The target was an EthD family reductase.

Target sequence: MTHAFVVQLHIPAEHEAEFNRVYDTEHFPMLSKVPGVRSAARYRLEHSTVPGMQRYLTIYELDSPDVMKSAAWEKAGAYGDWATNIRPLLTSRHHSVFERIA

Starting nanobody (VHH), numbered sequentially along the chain: AVQLQASGGGFVQPGGSLRLSCAASGFTSSIPVWGWFRQAPGKEREFVSAIVVRSGSAYYADSVKGRFTISRDNSKNTVYLQMNSLRAEDTATYYCAATDVVKGLKRVWDYWGQGTQVTVSS

The predicted pose of the binder on its target:
């Protein structure tokens, strides 16, 4: 395990049910299957000291940052309704890559 | 390999109820998401419902909201679809499906059961 890809997302409440449906039944499973993704988990915000922190977090554990440059990653991310129907509705998203140091 | 066995279909009058079951066997890991689909003659297979195992979150197609309920039994590796207030347009072959995290697969729903027929007619 060498890297974590961290995705923090926020979506208006009126779109939250559809966001979660597409994420859970299309986007997350497809990305989790990409070669080089060692593990993946989705989280919902419980507490934050940051006002307005994004309510949803996904962490993908990757063999290397190059996984996100792969054709398989690009194809998986474009699958289904995520790119066309959900991504335009997001009000905030942060993508971060962390190197594992312990 | 995972095998899914759907059962509980049958012949029912409009307004009636049926409960479908889908049991899994031969799996090598926990199934994270279960789904129900249906296909009527001459139509494409359509999504009916899904449940996320970890959170218990359930999702429904608009055409079945308020009438169908998906649930599961953790101890039995089984999901259910309770179908109430059935209508003629619910007549279809119903399929259960499951996701897995097997690398290299090119589709969301990795495992499919054979269908069980639901016929709603007076």
């Amino acid at each position: 395990m060498t890297h974590a890809f961290v995705v923090q997302l926020h979506i208006p409440a009126e779109h939250e049910a559809e966001f979660n449906r597409v994420y859970d039944t299309e986007h997350f499973p497809m990305l989790s299957k990409v070669p080089g993704v060692r593990s993946a988990a989705r989280y919902r915000l419980e507490h934050s000291t940051v006002p307005g922190m994004q309510r949803y977090l996904t962490i993908y554990e990757l063999d290397s940052p190059d996984v996100m440059k792969s054709a398989a990653w690009e194809k998986a991310g474009a699958y289904g309704d995520w790119a066309t129907n959900i991504r335009p509705l997001l009000t905030s998203r942060h993508h971060s890559v962390f190197e594992r140091i312990a | 390999a995972v095998q899914l066995q759907a059962s509980g279909g049958g012949f029912v009058q409009p307004g009636g109820s049926l409960r479908l079951s889908c049991a899994a066997s031969g799996f090598t890991s926990s199934i994270p998401v279960w789904g129900w689909f249906r296909q009527a003659p001459g139509k494409e297979r359509e999504f009916v419902s899904a449940i996320v195992v970890r959170s218990g979150s359930a999702y429904y197609a608009d055409s079945v909201k308020g009438r169908f309920t998906i649930s599961r039994d953790n101890s039995k590796n089984t999901v259910y679809l309770q179908m109430n207030s059935l209508r003629a347009e619910d007549t279809a072959t119903y399929y259960c499906a499951a996701t897995d995290v097997v690398k290299g697969l090119k589709r969301v729903w990795d495992y499919w059961g054979q269908g069980t027929q639901v016929t709603v007619s007076s």

None of these binders was made or tested; all structures and binding effects are predictions.

## Design 1: V108L

Taken on its own, V108L appeared to disfavor predicted binding relative to the starting design, which served as the reference. The edit lengthened a hydrophobic side chain in CDR3 by one carbon. Neither version could be placed reliably on the target, so no contact explained the decline, and the edit was not kept.

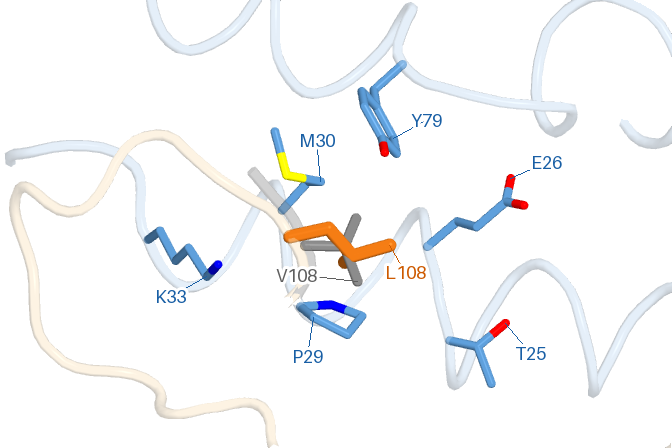
V108L, with the old side chain in gray, the new one in orange, and target residues T25, E26, P29, M30, K33 and Y79 in blue. Each close-up shows one of several predicted models, with close polar atoms joined by dashes; the text follows the consensus of the predictions, so the two can differ.

## Design 2: V101I/V108L

The takeaway for V101I/V108L was that modelled binding deteriorated. Both edits added hydrophobic bulk to CDR3, and the binder's position remained uncertain. Adding V101I did not turn the leucine variant into an improvement, and the reference stood.

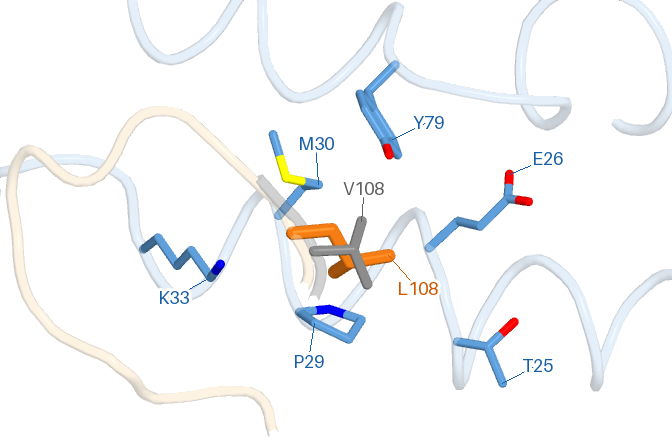
The V108L edit of this pair, near target residues E26, P29, M30 and Y79.

## Design 3: Y59Q/K103R

Once Y59Q/K103R was in the sequence, predicted affinity was lower. Y59Q replaced an aromatic ring in CDR2 with a flexible amide, while K103R preserved a positive charge in CDR3. There was no dependable pose before or after, and neither edit could be blamed individually. Both were dropped.

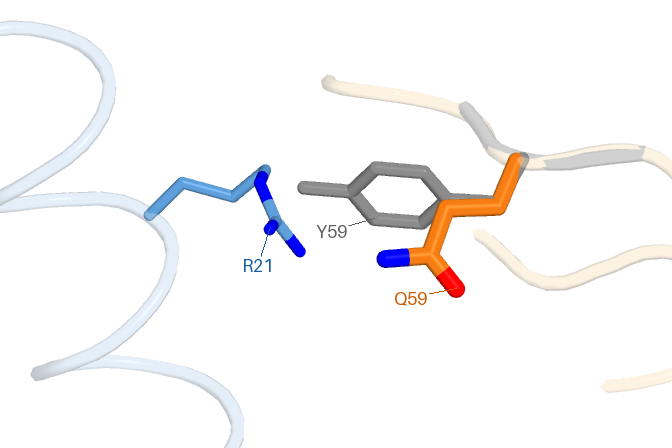
Y59Q beside target R21, with the old binder laid onto the new pose.

## Design 4: W109S

The calculations indicated that W109S disfavored complex formation. Exchanging a large aromatic residue for a small polar one may have removed packing that supported CDR3, but neither complex was defined well enough to tell. The binder kept W109.

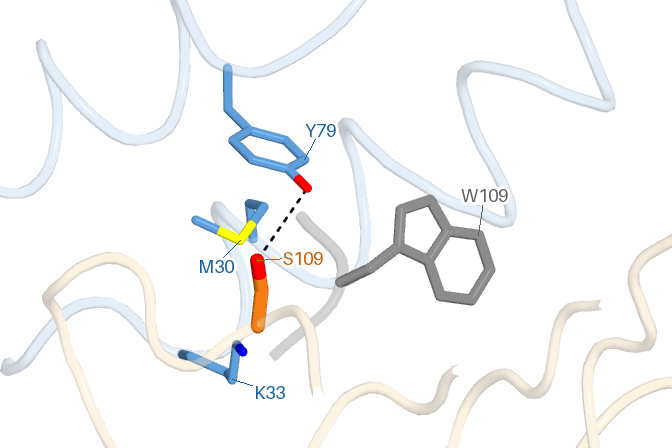
W109S with target M30, K33 and Y79, the old binder superimposed on the new pose.

## Design 5: V108W

With V108W in place, the binder was predicted to underperform the reference. The much larger side chain left the binding mode unresolved, so there were no contacts to interpret. Like leucine, tryptophan offered no benefit at this CDR3 position in the starting sequence.

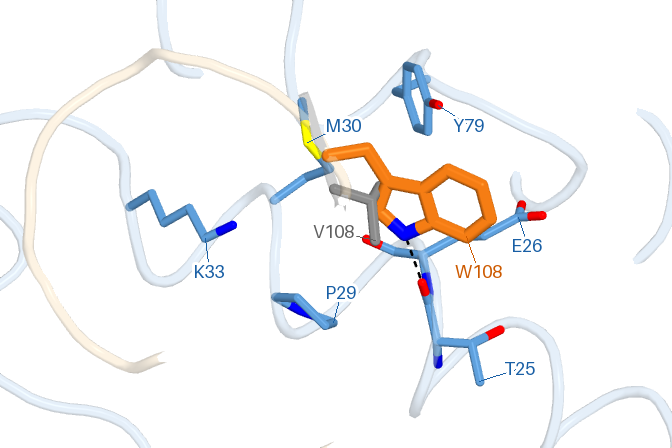
V108W among target residues T25, E26, P29, M30, K33 and Y79.

## Design 6: V108G

V108G was assessed as probably a worse binder in the model. Glycine removed the side chain and allowed the backbone more freedom, again without yielding a credible pose. Shrinking this residue had helped no more than enlarging it, and the starting design remained the reference.

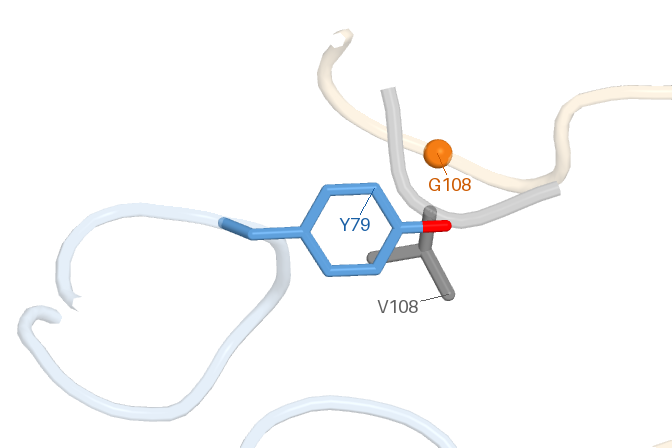
V108G near target Y79, with the old binder laid onto the new pose.

## Design 7: P32I

By itself, P32I appeared to favor binding in the predictions. Whereas the proline version had no settled position on the target, this design did, with I32 of CDR1 resting against P29 in a target helix.

Proline restricts the backbone and lacks an amide hydrogen. Replacing it may have let CDR1 adopt a more suitable shape, while isoleucine supplied a nonpolar partner for the target's proline ring. P32I was carried forward in the new reference.

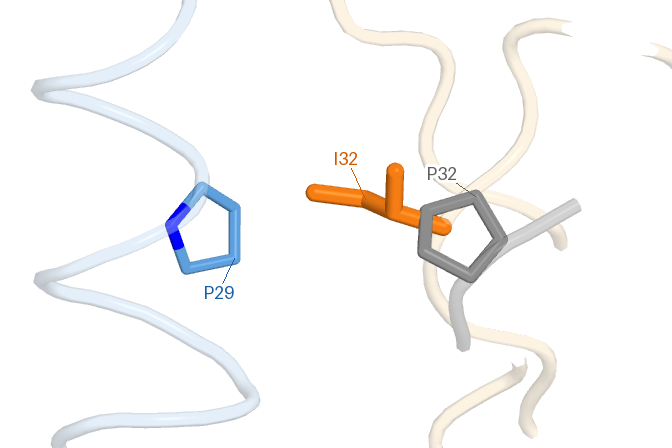
P32I beside target P29.

## Design 8: V52K

For V52K, the upshot was that computed binding deteriorated sharply. V52 in CDR2 had packed against target D24, and with lysine the binder no longer had a reliable pose. A positive charge near an aspartate might look attractive, but the site probably needed compact packing that a long, charged side chain could not provide. V52 was retained.

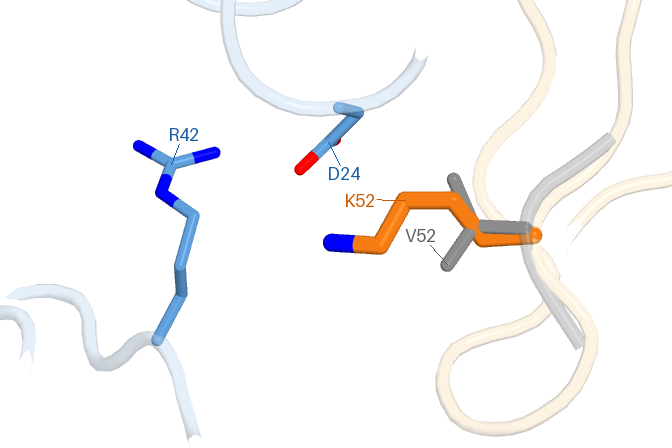
V52K with target D24 and R42, the variant laid onto the reference pose.

## Design 9: Y59R

With Y59R in the sequence, affinity was expected to be far lower. Y59 in CDR2 had lain against target N20, R21 and D24 and formed a hydrogen bond to D24. The arginine variant could not be placed with confidence.

Arginine can pair with aspartate, but it probably could not reproduce the ring's fit along the helix, and it may have been repelled by target R21. The reference kept its tyrosine.

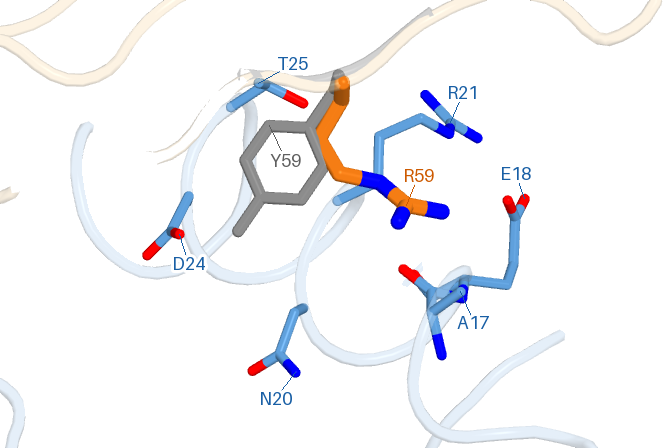
Y59R overlaid on the reference pose, near target N20, R21, D24 and T25.

## Design 10: T99W

According to the calculations, T99W strongly disfavored complex formation. T99 in CDR3 had only grazed target P29 and K33, and tryptophan left the binder without a well-defined pose. The indole was probably too large for the available space, since light contact need not imply a roomy cavity. The edit was discarded.

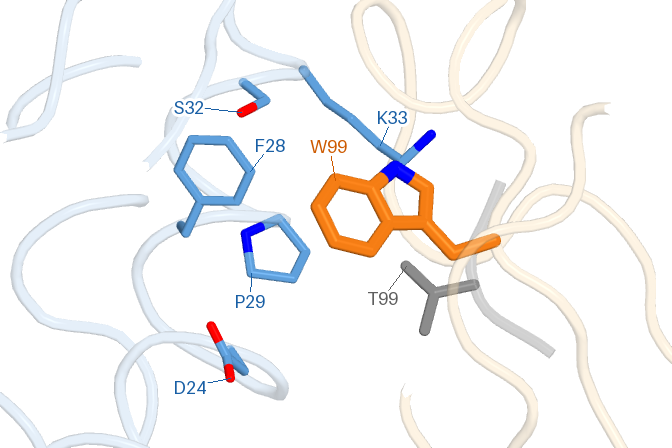
T99W with target D24, F28, P29, S32 and K33.

## Design 11: K103T/G104Q

Carrying K103T/G104Q, the binder fell far short of the reference in predicted binding. In CDR3, K103 had made only marginal contact with target K33, while the backbone of G104 had hydrogen-bonded to it. The variant had no trustworthy pose.

Glycine may have permitted a turn that presented the backbone to the target lysine, although the paired edits left the cause open. Neither was kept.

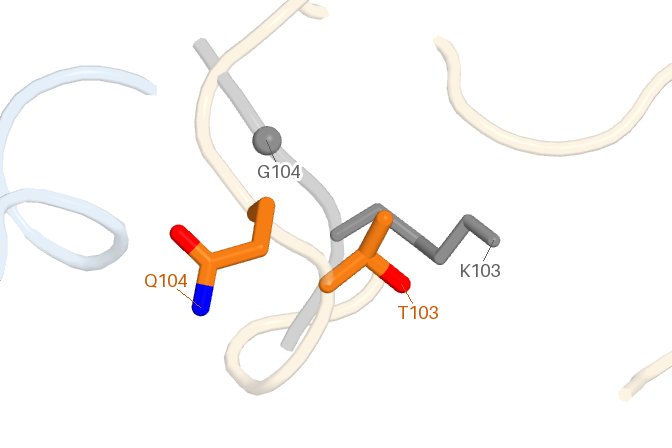
K103T/G104Q, with no target residue close enough to be drawn.

## Design 12: V108L

The computed verdict on V108L, now added to P32I, was that it probably made a much better binder. V108 had packed against target P29, M30 and Y79. L108 kept those contacts, reached target E26 and formed a backbone hydrogen bond to target K33. Elsewhere, binder Y59 gained packing against target T25.

Leucine's longer reach plausibly filled this largely nonpolar patch better. The same edit had been unfavorable in design 1, which suggested that its benefit depended on I32 first helping to seat the binder. P32I/V108L became the reference.

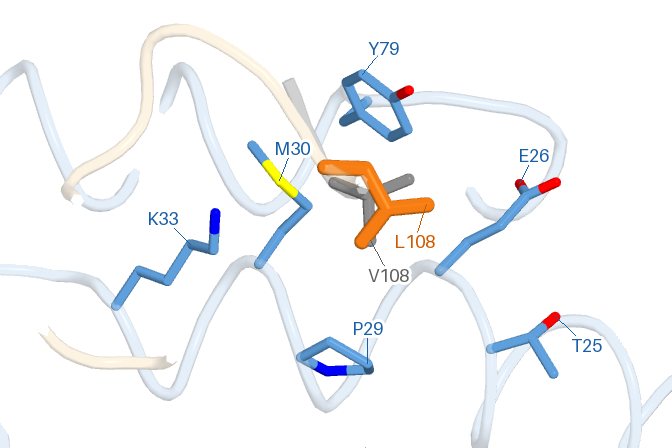
V108L with target T25, E26, P29, M30, K33 and Y79.

## Design 13: T99I/V102S

Taken as a pair, T99I/V102S appeared to favor modelled binding. Where T99 had only brushed target P29 and K33, I99 packed against P29, and binder L108 gave up its own contact with that proline. Position 102, also in CDR3, made no consistent target contact as either valine or serine.

Isoleucine keeps threonine's branched shape while presenting more nonpolar surface, making it a plausible source of the gain. An effect of S102 on the loop could not be excluded, however. Both edits joined the reference.

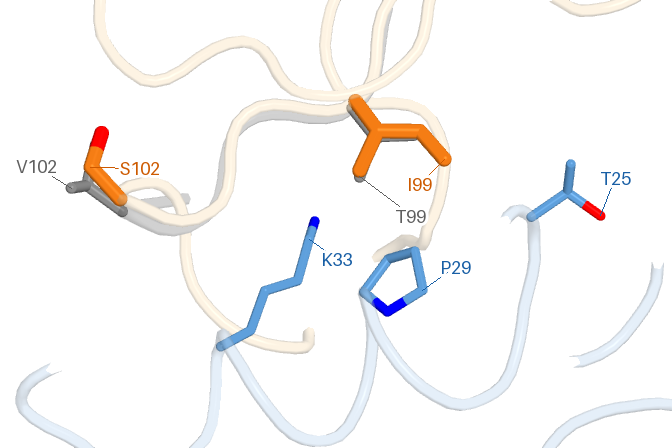
T99I/V102S with target T25, P29 and K33.

## Design 14: D110Y

The result for D110Y was that predicted binding deteriorated. D110 in CDR3 had formed a salt bridge with target K33, whereas tyrosine made no lasting target contact. The backbone hydrogen bond from binder L108 to K33 also disappeared, while binder D100 and K103 gained backbone bonds to that lysine. These apparently did not make up for the lost interactions, and D110 stayed.

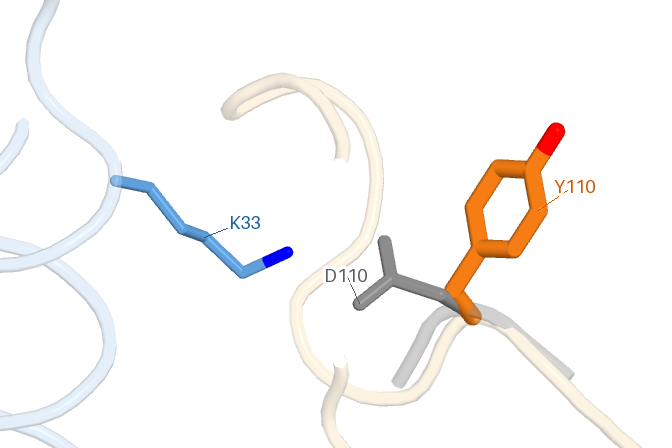
D110Y beside target K33.

## Design 15: I99N

Once I99N was introduced, computed affinity was lower. Asparagine still packed against target P29, and binder L108 regained its contact there, so the contacts alone did not explain the decline. A polar amide was probably a poorer partner for the proline ring than a hydrocarbon of similar size, because it is costly to remove from water. I99 was retained.

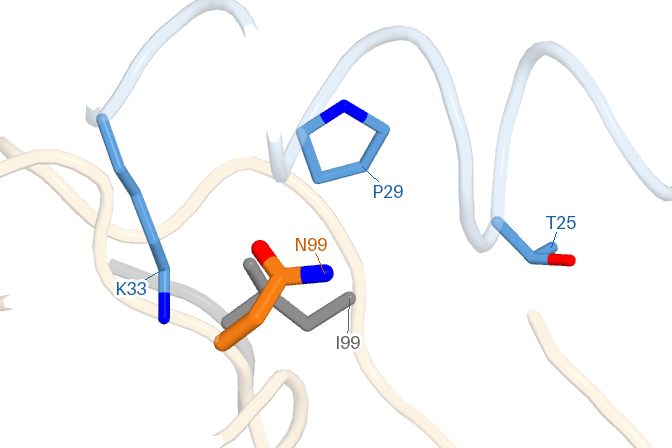
I99N with target T25, P29 and K33.

## Design 16: S57G

The calculations indicated that S57G was roughly neutral toward complex formation. S57 in CDR2 had made only glancing contact with target D24, and glycine made none that persisted. The serine side chain therefore seemed to contribute little, and the reference was left unchanged.

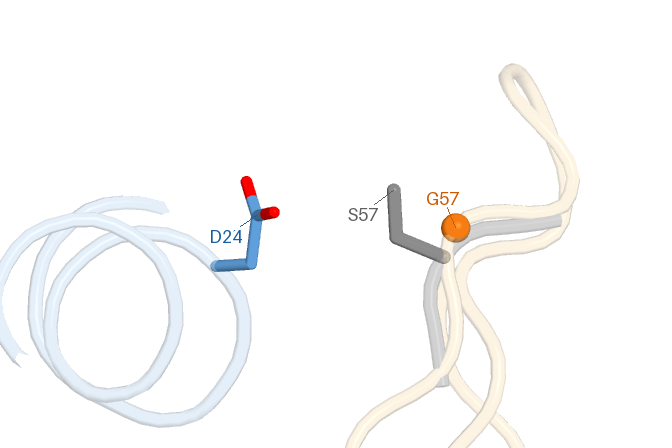
S57G near target D24.

## Design 17: G104E/D110E

With G104E/D110E in place, the binder was predicted to underperform the reference by a wide margin. E110 preserved the salt bridge to target K33, but E104 lost glycine's backbone hydrogen bond and only skimmed that lysine. Binder L105 also lost its packing against target V34, while binder L108 regained contact with target P29.

These shifts suggested a distorted CDR3 loop. As in design 11, replacing G104 accompanied a large decline, but it was never edited alone, and the longer acid at 110 may have contributed. Neither edit was kept.

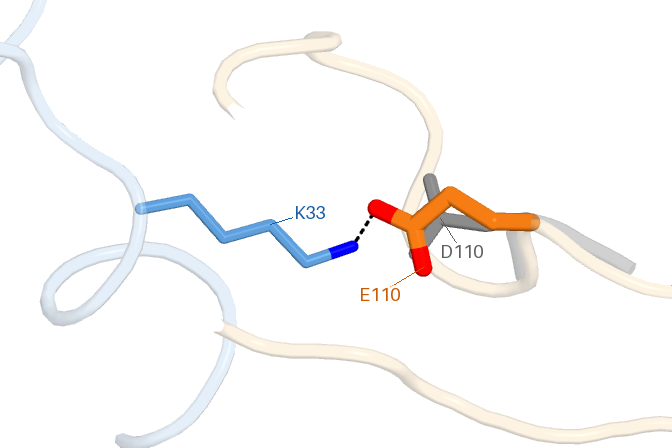
The D110E edit of this pair, beside target K33.

## The resulting binder

The best design overall was design 13, carrying P32I/T99I/V102S/V108L. It was predicted to bind far better than the start, with a confidently modelled interface.

Final sequence: AVQLQASGGGFVQPGGSLRLSCAASGFTSSIIVWGWFRQAPGKEREFVSAIVVRSGSAYYADSVKGRFTISRDNSKNTVYLQMNSLRAEDTATYYCAAIDVSKGLKRLWDYWGQGTQVTVSS

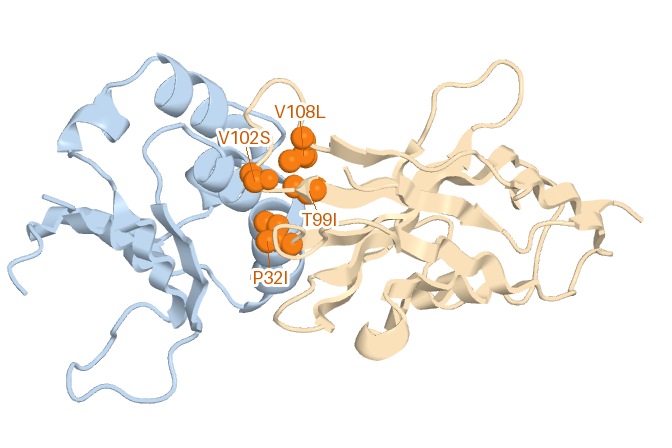
The whole final complex, with the target in pale blue, the binder in pale orange and side chains that differ from the start as orange spheres.

## What the predictions favored

The predictions favored medium-sized aliphatic side chains around target P29. Binder I32 packed against target F28 and P29, I99 against P29, and L108 against E26, M30 and Y79, although leucine helped only once I32 was present. Binder V101 against target S32, and L105 against target M30, K33, V34 and A72, extended this surface.

In CDR2, the preferred residues were a compact V52 against target D24 and an aromatic Y59, which lay along target N20, R21, D24 and T25 and hydrogen-bonded to D24 and the N20 backbone. CDR3 held target K33 through a salt bridge from D110 and backbone hydrogen bonds from G104, R107 and L108, which argued for keeping an acid at 110 and probably glycine at 104.

The binder edits to avoid were long positive side chains at 52 or 59, a bulky ring or polar amide at 99, tyrosine in place of the acid at 110, and a return to proline at 32.